The target is the ABM domain-containing protein from Listeria grayi, and the binder is a nanobody; residues are numbered sequentially along each chain.

Target sequence: MDAVFGLLTNFHTKPEDQEKLAEILLRAAEALEDYQTCLQYQVILNANDREVVSVLEVWTDKGHHEASLENPATVEAINEARSLILSVERQKEFDFIGGKGI

Starting nanobody sequence: QVQLVESGGGLVQAGASLRLSCAASGSLSTVRILIIGWYRQAPGKQRELVAAIVPGLDKLNYADSVKGRFTISRDRAKNMVYLQMNSLKPEDTAVYYCNFFYARGSLLSFSWGQGTQVTVSS

The predicted pose of the binder on its target:
């Protein structure tokens, strides 16, 4: 199977916390710089919805993503972000089968 | 699914102590607990973090307003989380909630308890 693991996460915040949460998530992305198994970690703002910050992740496989949740830098980012996150709803897993930029 | 039930709230006078308990149950063996927390919500205010355990960092966090007075702890064998609240002040009056932030595989979830009322009279 040549498909790779994709994950979309939507974090709900207060409107005034959107930028702060995005900044924390961007630092989490920097902490993944040396992870060869993380192919993409993209932080997304919706111009029409100030209460959401989304993350699109692409990993070589689901097991590597699961293991990354034990990485201290990742856990620290989650800990820092925790007070800003109101809910995590309807995460979606995908088979990422190709495209430009991977 | 992780289920949480808080207990131990009540009405006390300023300066008193209370110990809150949070009993966790359900599919605990199939999830990775990322953060355990106590939150509180006073009337007309937003819910705020009071204390947290971050198992992956072997770290405890406290809000400045409770530091030195409150202690969070966990008994993993009994699936219990506690909040020892000493030197209570009227400002600590709130509904207190236990929360687990956890992963099942790659998917993140929160579980909240129903809350327990703490009222501190002057």
């Amino acid at each position: 199977m040549d498909a790779v693991f994709g994950l979309l996460t939507n974090f709900h915040t207060k409107p005034e916390d959107q930028e702060k949460l995005a900044e924390i998530l961007l630092r989490a992305a920097e902490a993944l710089e040396d992870y060869q198994t993380c192919l993409q970690y993209q932080v997304i703002l919706n111009a029409n919805d100030r209460e959401v910050v989304s993350v699109l992740e692409v990993w070589t496989d689901k097991g590597h993503h699961e293991a990354s949740l034990e990485n201290p830098a990742t856990v620290e980012a989650i800990n820092e972000a925790r007070s800003l996150i109101l809910s995590v709803e309807r995460q979606k897993e995908f088979d990422f089968i190709g495209g430009k930029g991977i | 699914q992780v289920q949480l039930v808080e207990s131990g709230g009540g009405l006390v006078q300023a300066g008193a102590s209370l110990r809150l308990s949070c009993a966790a149950s359900g599919s605990l063996s199939t999830v990775r607990i990322l953060i355990i927390g106590w939150y509180r919500q006073a009337p007309g205010k937003q819910r705020e973090l009071v204390a947290a355990i971050v198992p992956g960092l072997d770290k405890l966090n406290y809000a400045d307003s409770v530091k030195g007075r409150f202690t969070i702890s966990r008994d993993r064998a009994k699936n219990m989380v506690y909040l020892q609240m000493n030197s209570l002040k009227p400002e600590d009056t709130a509904v207190y909630y236990c929360n687990f932030f956890y992963a099942r595989g790659s998917l993140l979830s929160f579980s909240w308890g129903q809350g327990t009322q703490v009222t501190v009279s002057s």

Every structure and every outcome below is computed, not measured, so read each effect on binding as a forecast drawn from models.

The starting nanobody is the first best design so far. Take four mutations at once: L34F+L57M+G105E+L107M. In CDR1, L34 lies lightly against the target's L69 and I78. In CDR2, L57 packs against P72, V75 and E76. In CDR3, G105 grazes E66 and L69, while L107 packs against Q91 and E93. Does the set help?

Prediction: a large loss, and the best design so far stands. The model finds no dependable placement for this binder, so there are no new contacts to read. G105E puts a negative charge near the target's E66, which may hurt, but four mutations together cannot be told apart.

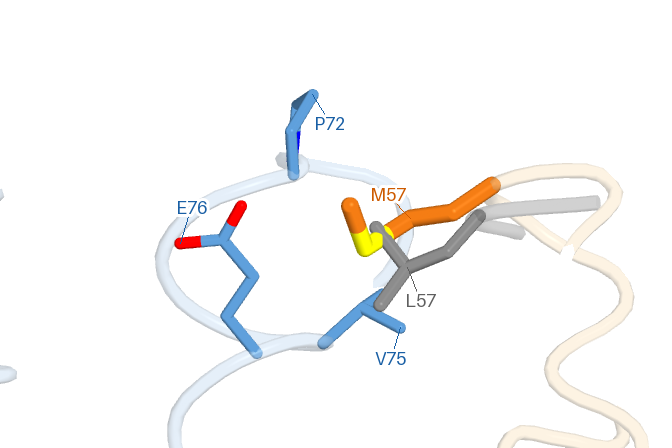
Close-up of L57M, with the old side chain gray, the new one orange and the target's P72, V75 and E76 blue. In every panel, a dashed line is a polar contact in that particular model; a bond that most other predictions lack is treated as absent in the text.

Now a single mutation, G56L. G56 sits in CDR2 and has only a slight contact with the target's V75. What does a bulky apolar side chain do here?

Prediction: computed binding stays about level, so G56 is kept. L56 now packs against the target's V75 and E70. One plausible reading is that V75 suits leucine while the charged E70 offers it little.

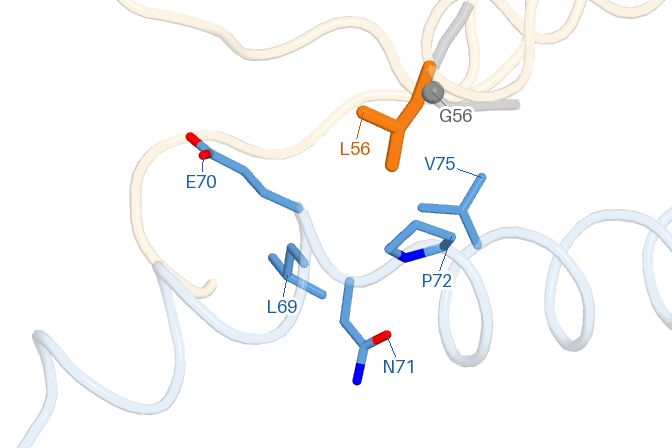
Close-up of G56L beside the target's L69, E70, N71, P72 and V75.

F101, in CDR3, packs against the target's I78 and R82. F101E swaps the aromatic ring for an acid, which could in principle pair with R82. Which matters more, the ring or the charge?

Prediction: F101E is strongly disfavored by the calculation and is dropped. No reliable pose emerges, so any pairing with R82 goes unseen. The likely reason is that a charged side chain is a poor partner for the apolar I78.

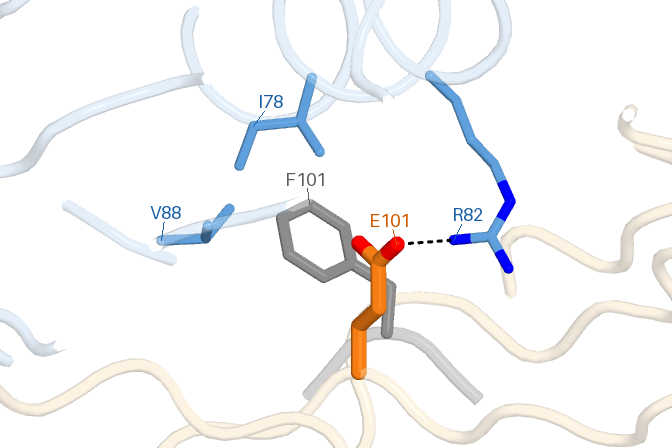
Close-up of F101E beside the target's I78, R82 and V88.

Consider G56R+L57H+N61K+L107G. In CDR2, G56 grazes the target's V75, L57 packs against P72, V75 and E76, and N61 hydrogen-bonds to N79. In CDR3, L107 packs against Q91 and E93. Can two added positive charges make up for two lost leucines?

Prediction: this design scores far below the best design so far, which remains in place. Again the modelled binder has no trustworthy position. Losing apolar bulk at 57 and 107 may contribute, but the mutations came together and none can be singled out.

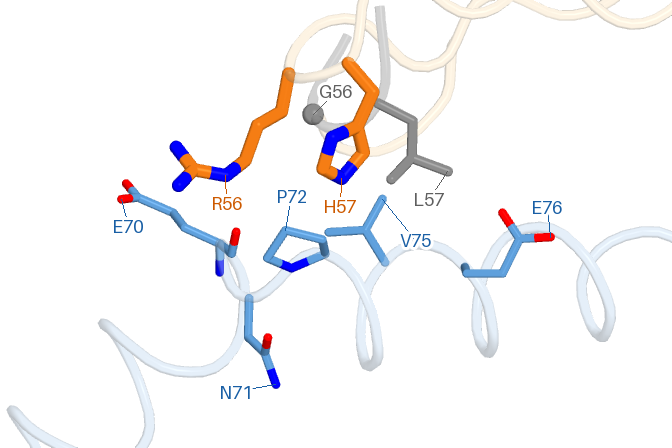
Close-up of L57H and G56R, the variant laid onto the earlier design's pose, with the target's E70, N71, P72, V75 and E76.

The next design changes L107 alone. This CDR3 leucine packs against the target's Q91 and E93, and L107I keeps its size but alters its shape. Does the shape matter?

Prediction: hardly at all; the score is about the same, and L107 stays. I107 packs against the same Q91 and E93, and the framework residue Y39 picks up a contact with S83. Equal size and equal apolar character probably explain the tie.

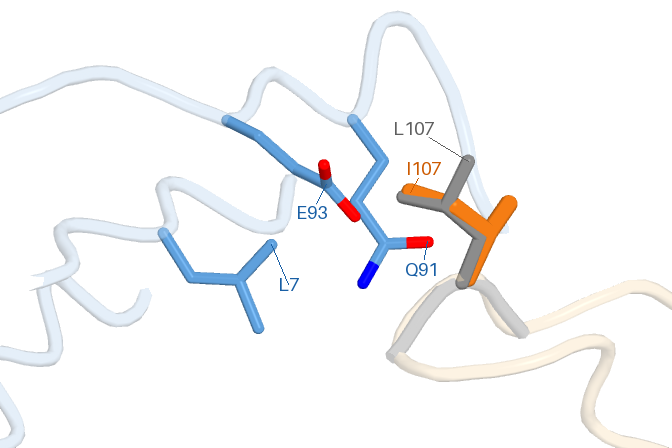
Close-up of L107I beside the target's L7, Q91 and E93.

What if the same leucine, still packed against the target's Q91 and E93, becomes slightly smaller, as in L107V?

Prediction: computed binding goes down by a large margin, and L107 is retained. With no settled pose, the contacts cannot show why. Since isoleucine holds level, the lost bulk of valine is a reasonable suspect.

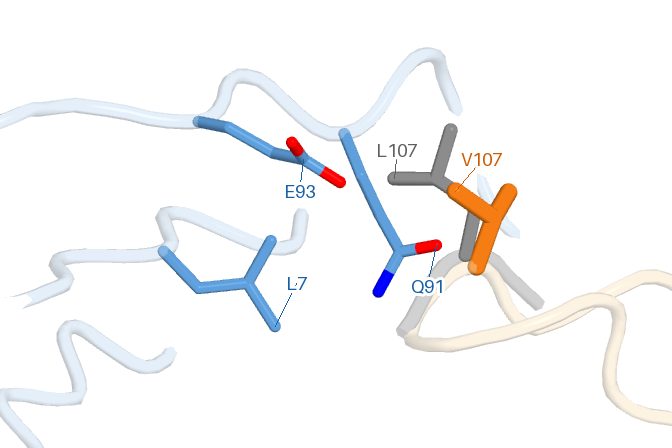
Close-up of L107V beside the target's L7, Q91 and E93.

L107P tests the position once more. Proline is apolar too, but its ring closes back onto the backbone. Can it replace the leucine that packs against the target's Q91 and E93?

Prediction: a large predicted loss, so the mutation is not carried forward. The model cannot place this binder with any certainty. Proline is smaller than leucine and stiffens the chain, and either could upset this stretch of CDR3.

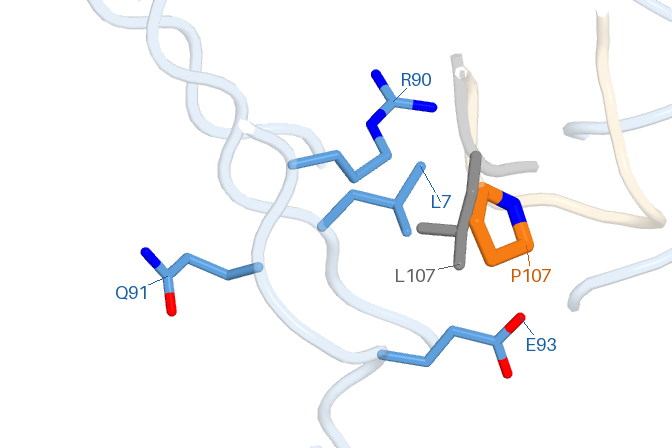
Close-up of L107P beside the target's L7, R90, Q91 and E93.

Next door in CDR3, S106 packs against the target's F5 and H65 and hydrogen-bonds to H65. S106D keeps a polar group but adds a negative charge. Is that an improvement for a histidine neighbor?

Prediction: no; the design falls far below the best design so far, and S106 stays. No firm pose is available to compare. A likely reason is that the charge sits badly beside the apolar F5.

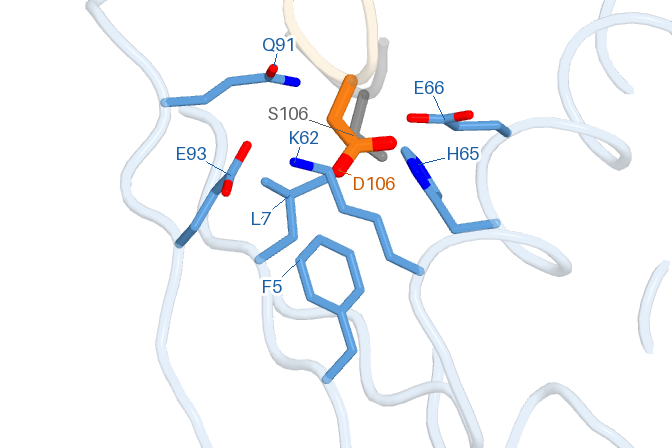
Close-up of S106D beside the target's F5, L7, K62, H65, E66, Q91 and E93.

F110, near the end of CDR3, packs against the target's R82, I85, S87 and V88. F110M replaces a rigid ring with a flexible apolar chain. Is the ring needed?

Prediction: F110M is favored by the calculation, and M110 is carried forward in the new best design. M110 touches only I85 and S87, while F101 gains I85. The list of contacts at 110 shrinks, so it does not explain the gain; perhaps a flexible apolar chain simply suits I85 better.

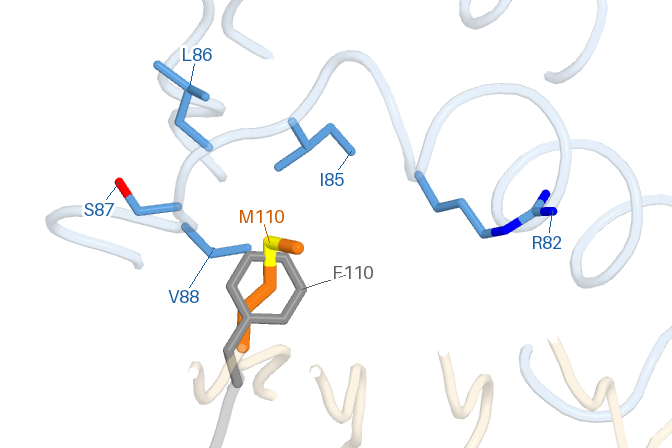
Close-up of F110M beside the target's R82, I85, L86, S87 and V88.

V54, in CDR2, packs against the target's N79. V54T keeps nearly the same size but adds a hydroxyl. What does that buy?

Prediction: a predicted gain, and T54 joins M110 in the best design so far. T54 still packs against N79 and now hydrogen-bonds to it, a sensible match of polar with polar. Nearby contacts shift as well: L34 gains I78, L49 gains S83 and L57 gains N79, while I35 loses N79, L57 loses P72 and F101 loses I85.

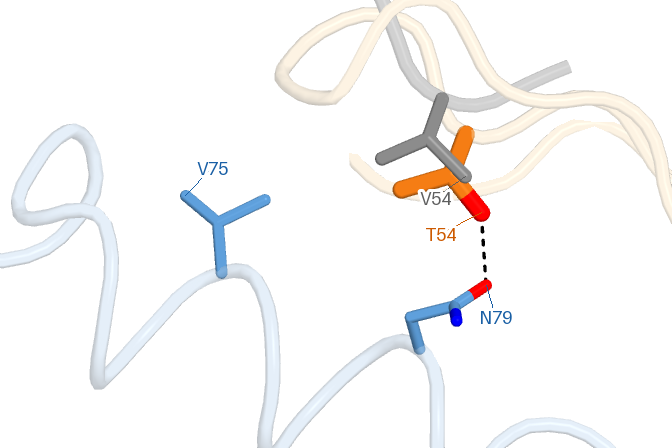
Close-up of V54T beside the target's V75 and N79.

G56L returns, now on the improved background, where G56 still only grazes the target's V75. Does the new setting change the answer?

Prediction: the design scores below the best design so far, so G56 remains. L56 packs against E70 and V75 as before, and K59 forms a salt bridge with E76. But L34 loses I78 and N61 loses its hydrogen bond to R82. These mixed changes do not clearly explain the drop.

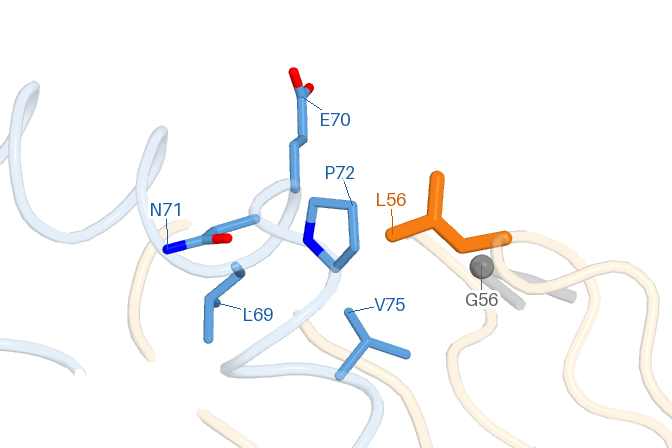
Close-up of G56L on the newer background, with the target's L69, E70, N71, P72 and V75.

R32, in CDR1, packs against the target's E70 and forms a salt bridge with it. R32N is shorter and uncharged, though still able to hydrogen-bond. Is that enough?

Prediction: computed binding drops a long way, and R32 is kept. The binder shifts to a different pose in which N32 hydrogen-bonds to N79 and R82. The probable cause is the lost positive charge, which the acidic E70 favors.

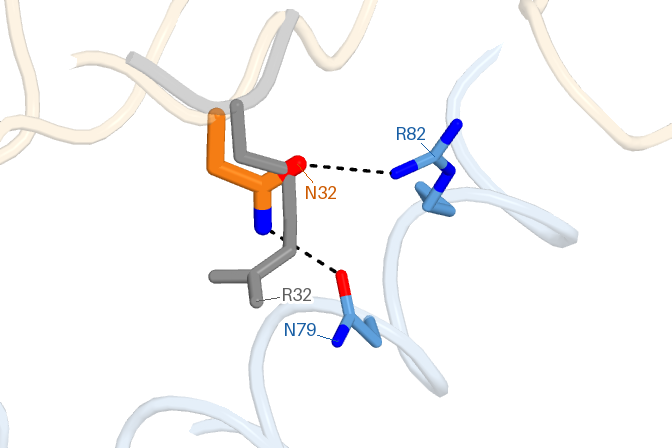
Close-up of R32N, the old binder laid onto the new pose, with the target's N79 and R82.

A103, in CDR3, has a faint contact with the target's L69. A103G removes just one methyl group. Can so small a mutation register?

Prediction: it does, as a plain loss, and A103 stays. G103 still grazes L69, and R32 even gains contact with that residue, so the contacts do not account for the result. The missing methyl beside an apolar L69 is only a possible reason.

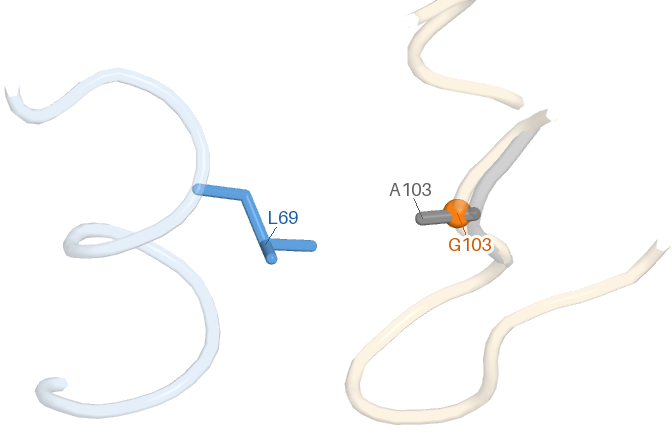
Close-up of A103G beside the target's L69.

Now I35S+G56L+K59E+N61F. In CDR1, I35 packs against the target's I78 and R82. In CDR2, G56 grazes V75, K59 grazes N79, and N61 hydrogen-bonds to N79 and R82 and packs against R82. How does the group fare?

Prediction: a predicted gain, and all four mutations are carried forward. S35 hydrogen-bonds to R82, L56 packs against E70, and F61 barely reaches R82. E59 sits near E76, an unfavorable pairing of like charges. Elsewhere, R32 hydrogen-bonds to the backbone of E66, T54 to R82, and F101 regains I85, while L57 loses E76 and N79 and F101 loses V88. Polar S35 beside R82 may help, but no mutation here earns the credit alone.

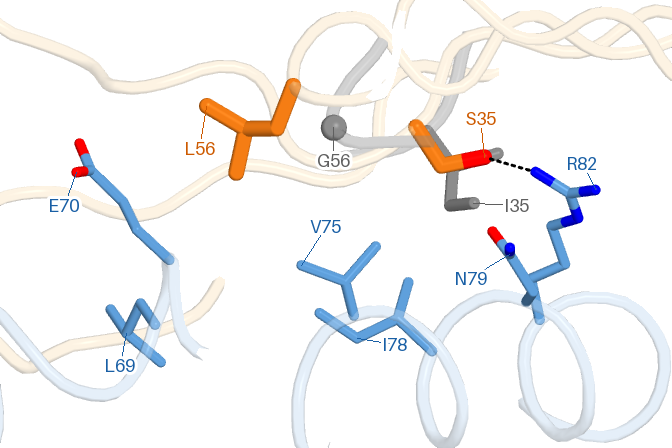
Close-up of I35S and G56L beside the target's L69, E70, V75, I78, N79 and R82.

Take S35Y+L57I+F61N+M110L. S35 hydrogen-bonds to the target's R82, L57 packs against V75, F61 grazes R82, and M110 packs against I85. Is this set an advance?

Prediction: it is strongly disfavored, and the best design so far is unchanged. Y35 packs against I78, N79 and R82, I57 keeps V75, N61 has no lasting contact, and L110 trades I85 for R82 and S87. N99 and F101 gain R82, yet the framework loses Y39's hydrogen bond to the backbone of R82 and L49's contacts with R82 and S83. The bulk of Y35 may be to blame, but the set does not isolate it.

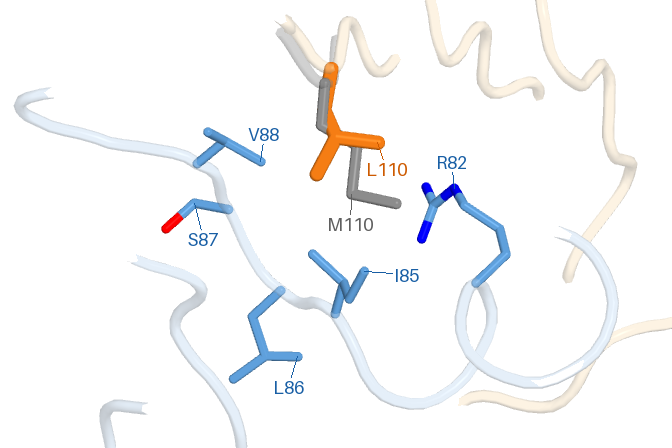
Close-up of M110L beside the target's R82, I85, L86, S87 and V88.

L56 now packs against the target's E70. L56Y offers a larger aromatic side chain with a hydroxyl. Does E70 reward it?

Prediction: the score barely moves, so L56 is kept. Y56 hydrogen-bonds to E70 and packs against E70 and V75, and R32 gains E66. The polar match looks sensible, but the contacts do not say why it brings no gain.

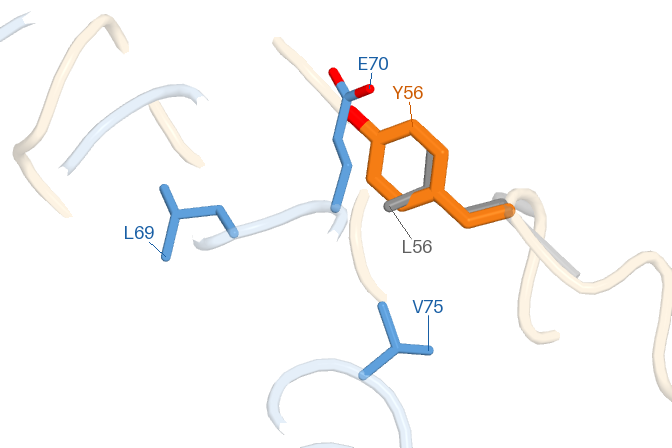
Close-up of L56Y beside the target's L69, E70 and V75.

What of S35L+E59Q+S106T+L107P? S35 hydrogen-bonds to the target's R82, E59 sits near the like-charged E76, S106 packs against F5 and H65 and hydrogen-bonds to H65, and L107 packs against Q91 and E93.

Prediction: a large loss; none of the four is carried forward. No credible pose results. L107P also fails alone on the starting design, so it is a fair suspect, though this set cannot prove it. Whether E59Q would relieve the charge clash stays unanswered.

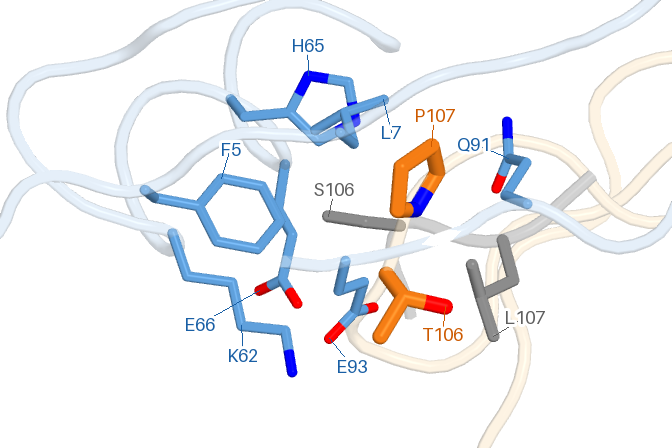
Close-up of S106T and L107P beside the target's F5, L7, K62, H65, E66, Q91 and E93.

F101 packs against the target's I78 and I85. F101Y keeps the aromatic ring and adds a hydroxyl. Is the extra polar group welcome?

Prediction: computed binding goes down, and F101 stays. Y101 keeps I78 but loses I85. A polar hydroxyl probably suits these two apolar isoleucines less well than a plain ring.

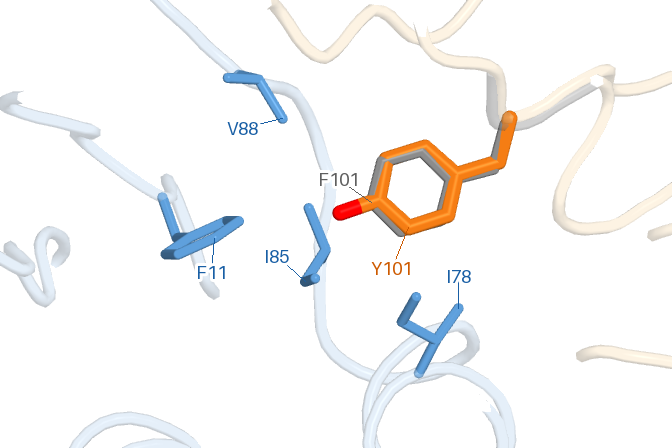
Close-up of F101Y beside the target's F11, I78, I85 and V88.

The overall best design therefore carries V54T+F110M+I35S+G56L+K59E+N61F, and it is predicted to bind far better than the start.

Final nanobody sequence: QVQLVESGGGLVQAGASLRLSCAASGSLSTVRILSIGWYRQAPGKQRELVAAITPLLDELFYADSVKGRFTISRDRAKNMVYLQMNSLKPEDTAVYYCNFFYARGSLLSMSWGQGTQVTVSS

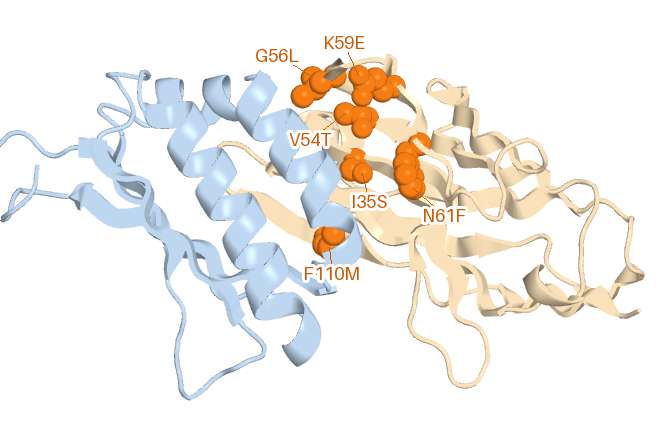
The whole final complex, target pale blue and binder pale orange, with the side chains that differ from the start as orange spheres.

What, then, do the predictions favor against this target? In CDR1, a positive charge at 32 to meet E70; asparagine there is disfavored. In CDR2, a small polar residue at 54, where threonine reaches N79 and R82. In CDR3, a plain aromatic ring at 101 against I78 and I85, with neither an acid nor an added hydroxyl; alanine rather than glycine at 103; a small uncharged serine at 106, beside F5 and H65; and leucine or isoleucine at 107, against Q91 and E93, not valine or proline. At 110, flexible methionine is preferred to phenylalanine beside I85; leucine fails there only in company, so it remains open.

Other lessons are looser. Serine at 35 fits R82 well on paper, but was only tried alongside other mutations. Position 56 depends on its surroundings: leucine is neutral, then harmful, then part of a winning set, and tyrosine does no better. E59 faces E76 with like charge, so it is best seen as a tolerated flaw, not a feature to copy. L108, which packs against F11, L69 and V88 and makes a backbone hydrogen bond to Q91, was never varied; keeping it apolar is the cautious choice.